# Reading a nanobody interface on a PadR regulator

The surface this nanobody covers is a stretch of β-strands, bordered by loops and parts of helices. It belongs to a PadR N-terminal domain-containing transcription regulator from Lactobacillaceae. All structures and binding effects described here are computed rather than measured.

Target sequence: MKQAPLLKGALEGCVLAIISEQDFYGYQLIQQLHQSDLKSINGGTLYPLLAKLEKNGALTSYIAPSPDGPDRKYFHLTPTGFEQLTDFKKHWFDFSKQTTEILRRFTK

Starting nanobody, numbered sequentially along its chain: QLQLVESGGGLVQAGGSMRLSCAASGTTLAPFMGWHRQAPGKQRELVAKIFAGITDYDDSVKGRFTISRDNTKNTVYLQMNSLKVEDTAVYYCAAARRYKSDHDYWGQGTQVTVSS

Co-folded model of the target and the binder:
Amino acid sequence: MKQAPLLKGALEGCVLAIISEQDFYGYQLIQQLHQSDLKSINGGTLYPLLAKLEKNGALTSYIAPSPDGPDRKYFHLTPTGFEQLTDFKKHWFDFSKQTTEILRRFTK
Amino acid sequence: QLQLVESGGGLVQAGGSMRLSCAASGTTLAPFMGWHRQAPGKQRELVAKIFAGITDYDDSVKGRFTISRDNTKNTVYLQMNSLKVEDTAVYYCAAARRYKSDHDYWGQGTQVTVSS
């Protein structure tokens, strides 16, 4: 089954939500997404998104040790990023409600 | 610049619990945060530190204190359980821009007094 077209509109918000709970480095973020069954997401998709979010000011990054040894680039959610996450949550819940209503009414 | 404001201190009986909060405000990223304390006549000492969910504690507080951070409020917490008279001190929030040692920013401190 292909999730990519549906996920494209939501992945940014999912990444912001995960980082809002804790700073993570890229591989940890991939693991978090996979734990939520978004298993088609890999570094080729995630890292360009992280770069975009940092360029836009939603994330910042820093270098620090990791539990598995090497230093890694961790991402932190900024106040701008939190505002974007809040807006995404509201619009997504509205969109999801509207879409579900249409699907229930017209495809029984 | 980064400003740190501690709250939650006060008087508590031995065996009791208390939660300290430290709100960080400003434009500087300081991902390394922690708590230090200074008892009367003693040097300031590290109590706990945290970054990215990774925590470290002084041996004297392990199992009794828990540090945590809420990134959405840019706030770090110290949950102190099973308090002892020897935990009596001024508790300082601290933050740093880089991994390792001495913190770049300090709060003004909050008094914790544990009575027997």

At the start, the binder's CDR1 rests L29 on target T60 and H76, P31 on Y62, and F32 on Y62 and A64. CDR2 meets target Q22, D23, A64, P67 and Y74, while CDR3 reaches target P65. Each trial mutates the best design so far, called the reference.

## G53Q

True or false: G53Q changes predicted binding very little. False; it deteriorates sharply.

Binder G53, in CDR2, only grazes target Q22, and with glutamine the nanobody has no reliable placement. Glycine may allow a backbone shape or a close approach that a side chain prevents.

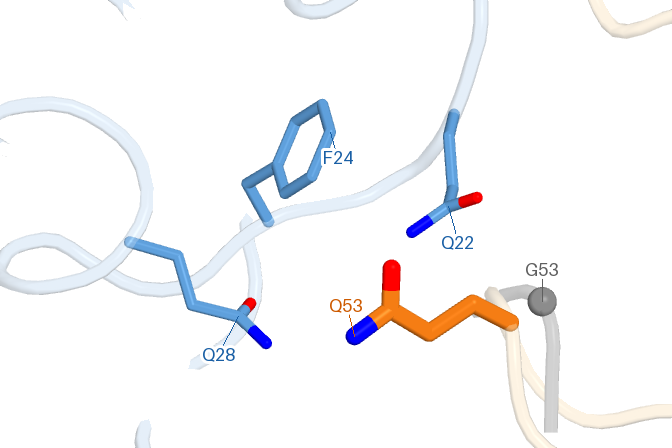
G53Q laid onto the reference pose, with the old residue gray, the new one orange, and target Q22, F24 and Q28 blue. Only one of the repeated predictions is pictured each time, with dashes for its possible hydrogen bonds; only those that persist from model to model count as bonds in the text.

## A96N and D104E

Does the A96N, D104E variant represent an improvement? No; predicted binding is about the same.

Neither CDR3 position holds a steady target contact before or after, which may be why an added amide and a longer acid are tolerated. The reference stays.

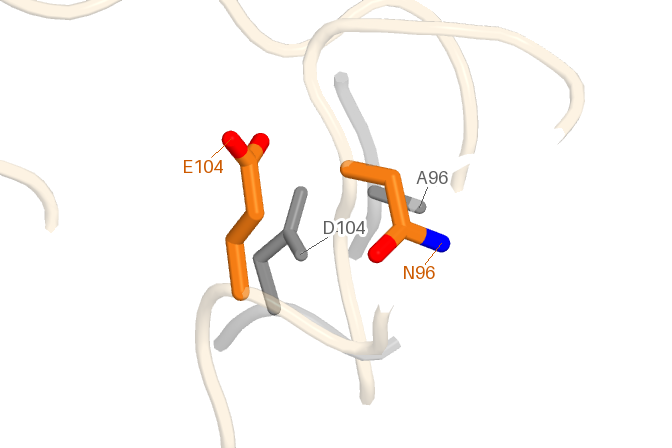
A96N and D104E, with no target residue close enough to draw.

## F51S

Does F51S outperform the reference? No, it is predicted to underperform badly.

Binder F51, in CDR2, lies against target A64 and Y74. Small, polar serine probably cannot cover this hydrophobic patch, and no dependable pose emerges.

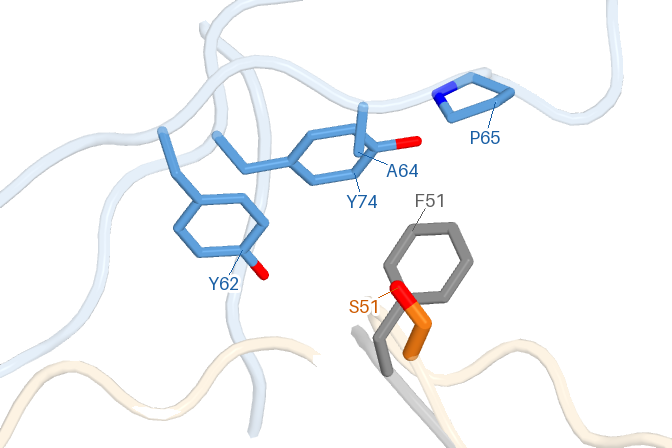
F51S on the reference pose, near target Y62, A64, P65 and Y74.

## P31F and F51L

Is P31F with F51L affinity-enhancing, affinity-reducing or neutral? Strongly affinity-reducing, by prediction.

A bulky ring replaces the compact proline against target Y62, while leucine replaces the ring against target A64 and Y74. The pose becomes uncertain, and either mutation could be responsible.

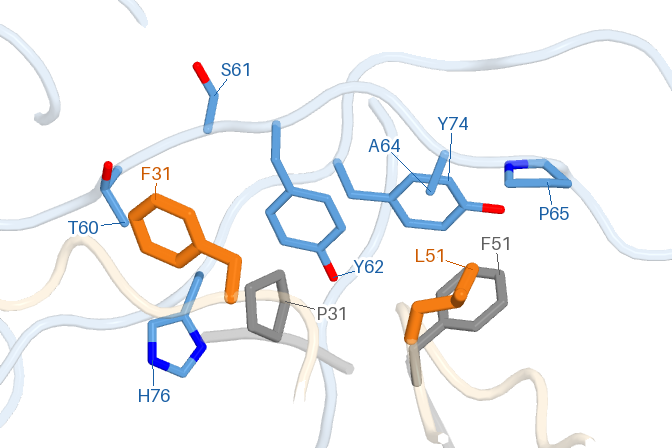
P31F and F51L near target Y62, A64, Y74 and H76.

## G53D and R98N

True or false: G53D with R98N leaves modelled binding nearly unchanged. False; it falls steeply.

No convincing complex forms. Binder R98 has no steady target contact to lose, so suspicion falls on replacing the glycine beside target Q22, though the two effects are not separated.

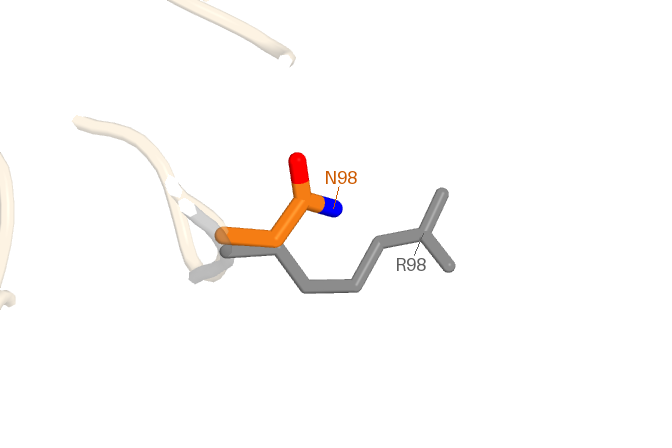
R98N on the reference pose, with no target residue near enough to show.

## A52K

Is A52K an improvement? No, it is a large predicted regression.

Binder A52 nestles against target D23 and Y74 and makes a backbone hydrogen bond to Q22. Lysine might seem a good partner for acidic D23, but the variant finds no secure pose, suggesting too little room for it.

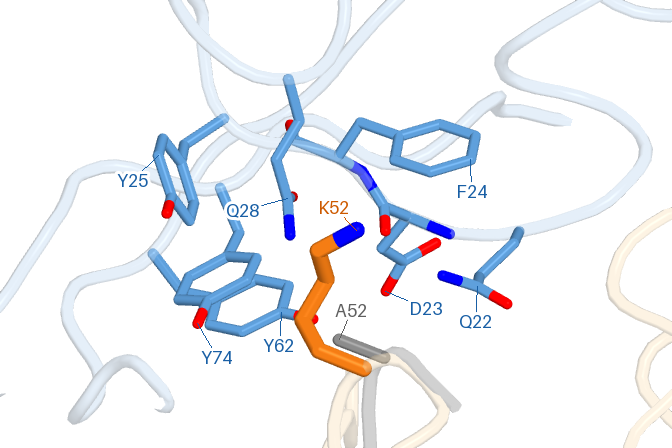
A52K on the reference pose, near target Q22, D23 and Y74.

## Y99D

Does Y99D outperform the reference? No, it is expected to bind less well.

Binder Y99, in CDR3, leans on target P65, and aromatic rings generally pair well with proline. Aspartate offers charge and little nonpolar surface, which may explain why the placement becomes doubtful.

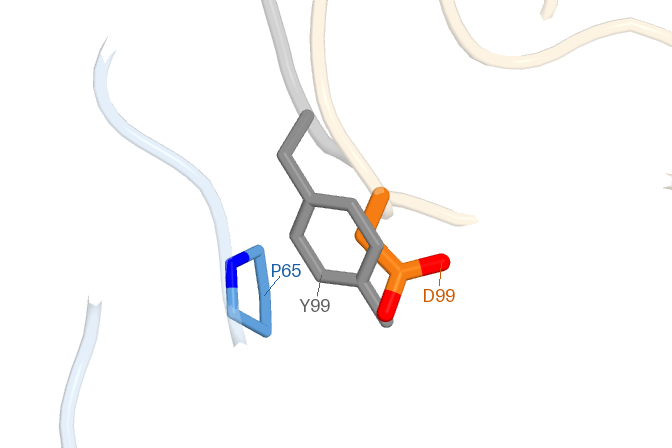
Y99D beside target P65.

## F51Y

Would you classify F51Y as affinity-enhancing, affinity-reducing or neutral? It is predicted to enhance affinity.

Binder Y51 keeps the contact with target A64, no longer rests on Y74, and hydrogen-bonds to the backbone of P65. The added hydroxyl plausibly anchors a ring that already fits. F51Y is carried forward into the reference.

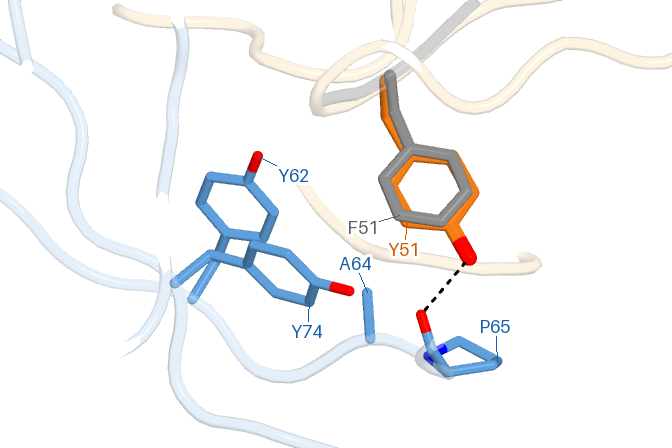
F51Y among target Y62, A64, P65 and Y74.

## Y99S

True or false: Y99S makes little difference to predicted binding. False; binding deteriorates.

In the new reference, binder Y99 covers target A64 and P65, whereas serine scarcely reaches P65. Binder Y51 picks up packing against that proline, apparently too little to compensate.

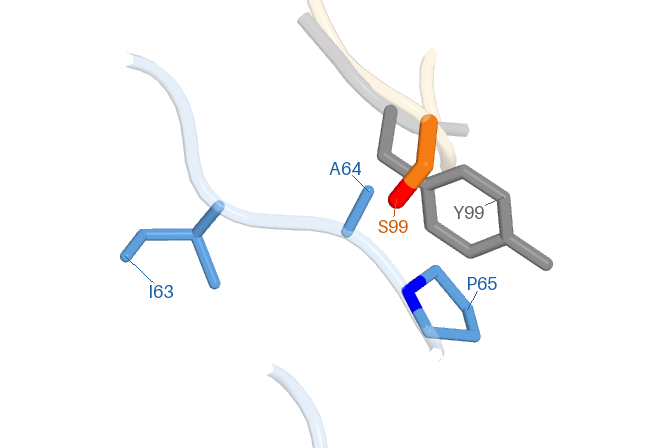
Y99S beside target I63, A64 and P65.

## A52L

Does A52L improve on the reference? No, computed binding regresses severely.

Binder A52 sits against target Y74, and leucine leaves the complex without a trustworthy pose. Since lysine fares similarly, size is a likelier problem than charge.

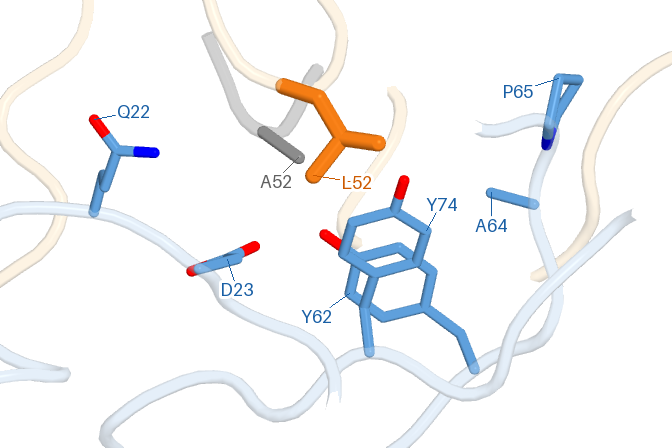
A52L near target Q22, D23 and Y74.

## Y99F

Does Y99F outperform the reference at binding? No, they are predicted to perform alike.

Phenylalanine keeps the contact with target P65 but not A64. The ring appears to matter here, and the hydroxyl seems dispensable. The reference retains Y99.

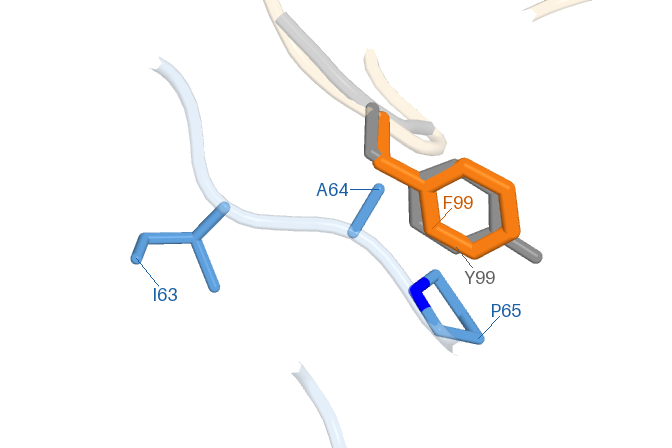
Y99F beside target I63, A64 and P65.

## F32Y and Y99I

Does F32Y with Y99I enhance affinity, reduce it or leave it alone? The prediction is a large reduction.

One mutation adds a hydroxyl to the ring against target Y62 and A64, and the other removes the ring over target A64 and P65. The pose is unresolved, and neither mutation is tested alone, so the blame cannot be divided.

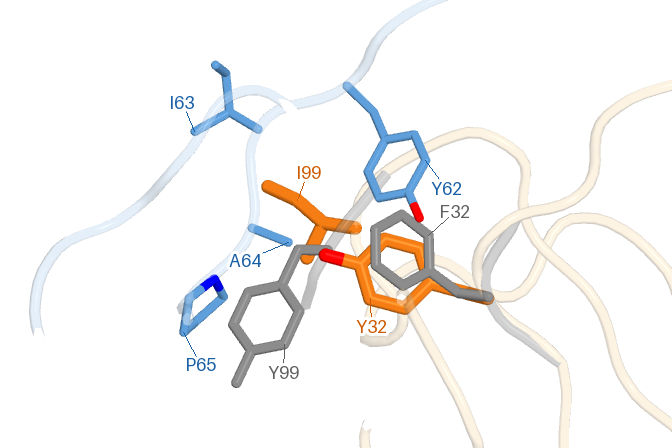
F32Y and Y99I on the reference pose, near target Y62, A64 and P65.

## Y99V

True or false: Y99V hardly alters modelled binding. False; it weakens.

Valine touches target P65 and loses A64, just as phenylalanine does. Their different outcomes suggest that a broad, flat face against the proline matters more than simply reaching it.

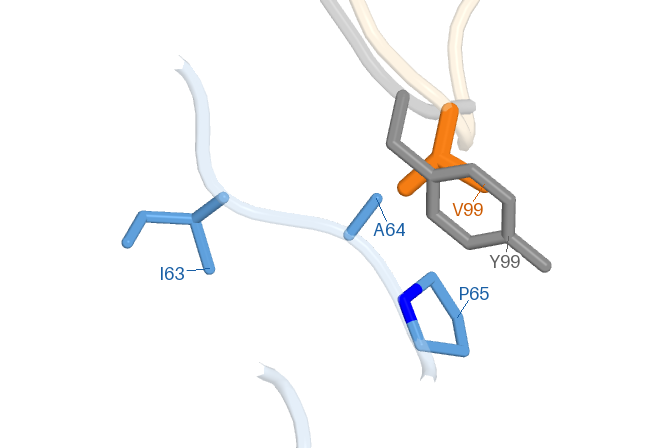
Y99V beside target I63, A64 and P65.

## Y51V and A52V

Does Y51V with A52V represent an improvement? No, it is a major predicted setback.

Binder position 51 loses the ring on target A64 and the hydroxyl available to P65, while position 52 gains bulk beside target Y74. Either could explain the lack of a settled pose.

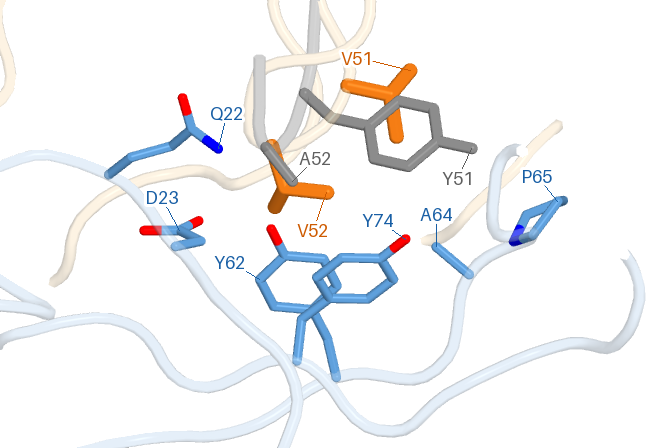
Y51V and A52V on the reference pose, near target D23, A64, P65 and Y74.

## Y51L and Y99R

Does Y51L with Y99R outperform the reference? No, its predicted binding falls far short.

Both binder tyrosines around target A64 and P65 are gone, and the nanobody cannot be placed reliably. Neither leucine nor flexible, charged arginine is likely to reproduce their fit, although the separate costs are unknown.

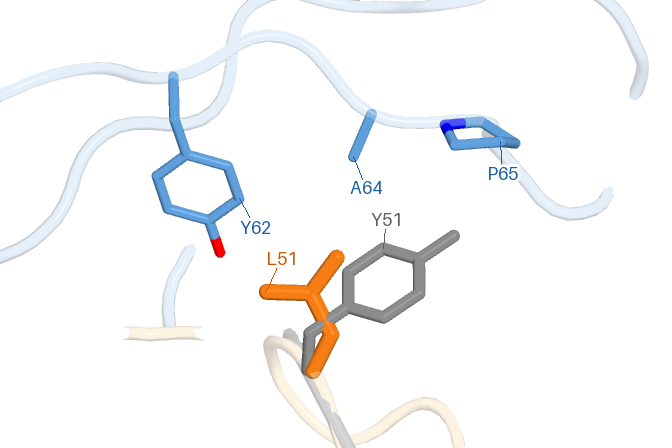
Y51L on the reference pose, near target Y62, A64 and P65.

## R97Y and H103F

Is R97Y with H103F affinity-enhancing, affinity-reducing or neutral? It is predicted to be strongly affinity-enhancing.

Neither original CDR3 residue steadily contacts the target. Afterwards, binder Y97 only brushes target Y62, and F103 still has no lasting contact. Elsewhere, binder T28 settles against target P79 and F82, and binder L29 exchanges packing on target T60 for a backbone hydrogen bond to H76. Binder N71, in the framework, loses its hydrogen bond to target D23.

Direct contacts at the mutated sites do not explain the gain. The pair may reshape CDR3 and adjust how the nanobody sits, but neither earns the credit alone. Both join the reference.

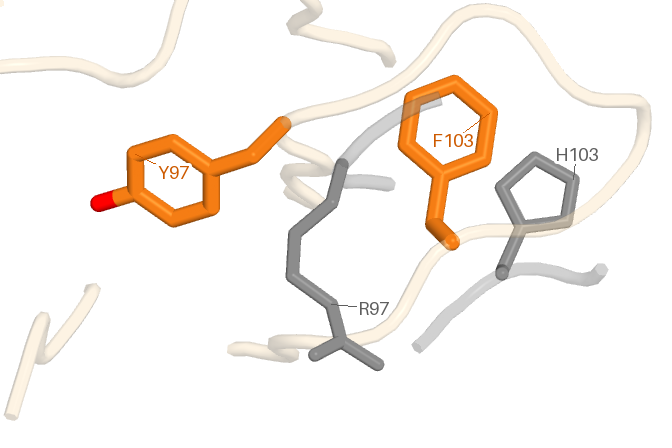
R97Y and H103F, with no target residue close enough to draw.

## G53V

True or false: G53V has little effect on predicted binding. False; binding deteriorates greatly.

Valine, like glycine, merely grazes target Q22. However, binder I54 gains contact with target S66, and binder N71 loses a hydrogen bond to the backbone of target S20. A branched side chain may distort CDR2 and shift its neighbours.

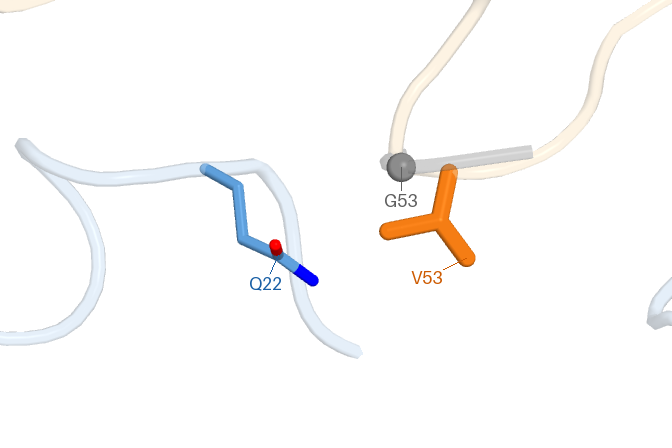
G53V beside target Q22.

## What this target wants from a binder

The best design carries F51Y, R97Y and H103F, and is predicted to bind far better than the start, with a confidently modelled interface.

Its sequence: QLQLVESGGGLVQAGGSMRLSCAASGTTLAPFMGWHRQAPGKQRELVAKIYAGITDYDDSVKGRFTISRDNTKNTVYLQMNSLKVEDTAVYYCAAAYRYKSDFDYWGQGTQVTVSS

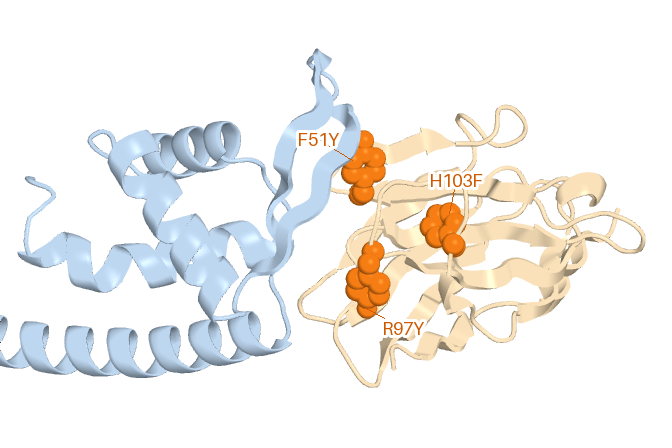
The whole complex, with the target pale blue, the binder pale orange, and side chains that differ from the start as orange spheres.

The predictions favor aromatic rings around target Y62, A64 and P65. Binder position 51 does best with tyrosine, which combines packing with a hydrogen bond to the target backbone, while position 99 accepts tyrosine or phenylalanine. In CDR2, they favor keeping A52 and G53 small beside target Q22, D23 and Y74. They also favor binder Y97 and F103 together, probably for an indirect effect.

Binder P31 and F32 cover target Y62, although their individual requirements are untested. The interface is completed by binder T28 on target P79 and F82, L29 bonded to target H76, I54 on target P67, and N71 bonded to the backbone of target S20 and E21.

The predictions argue against removing the ring at binder position 51 or 99, enlarging A52, or replacing G53.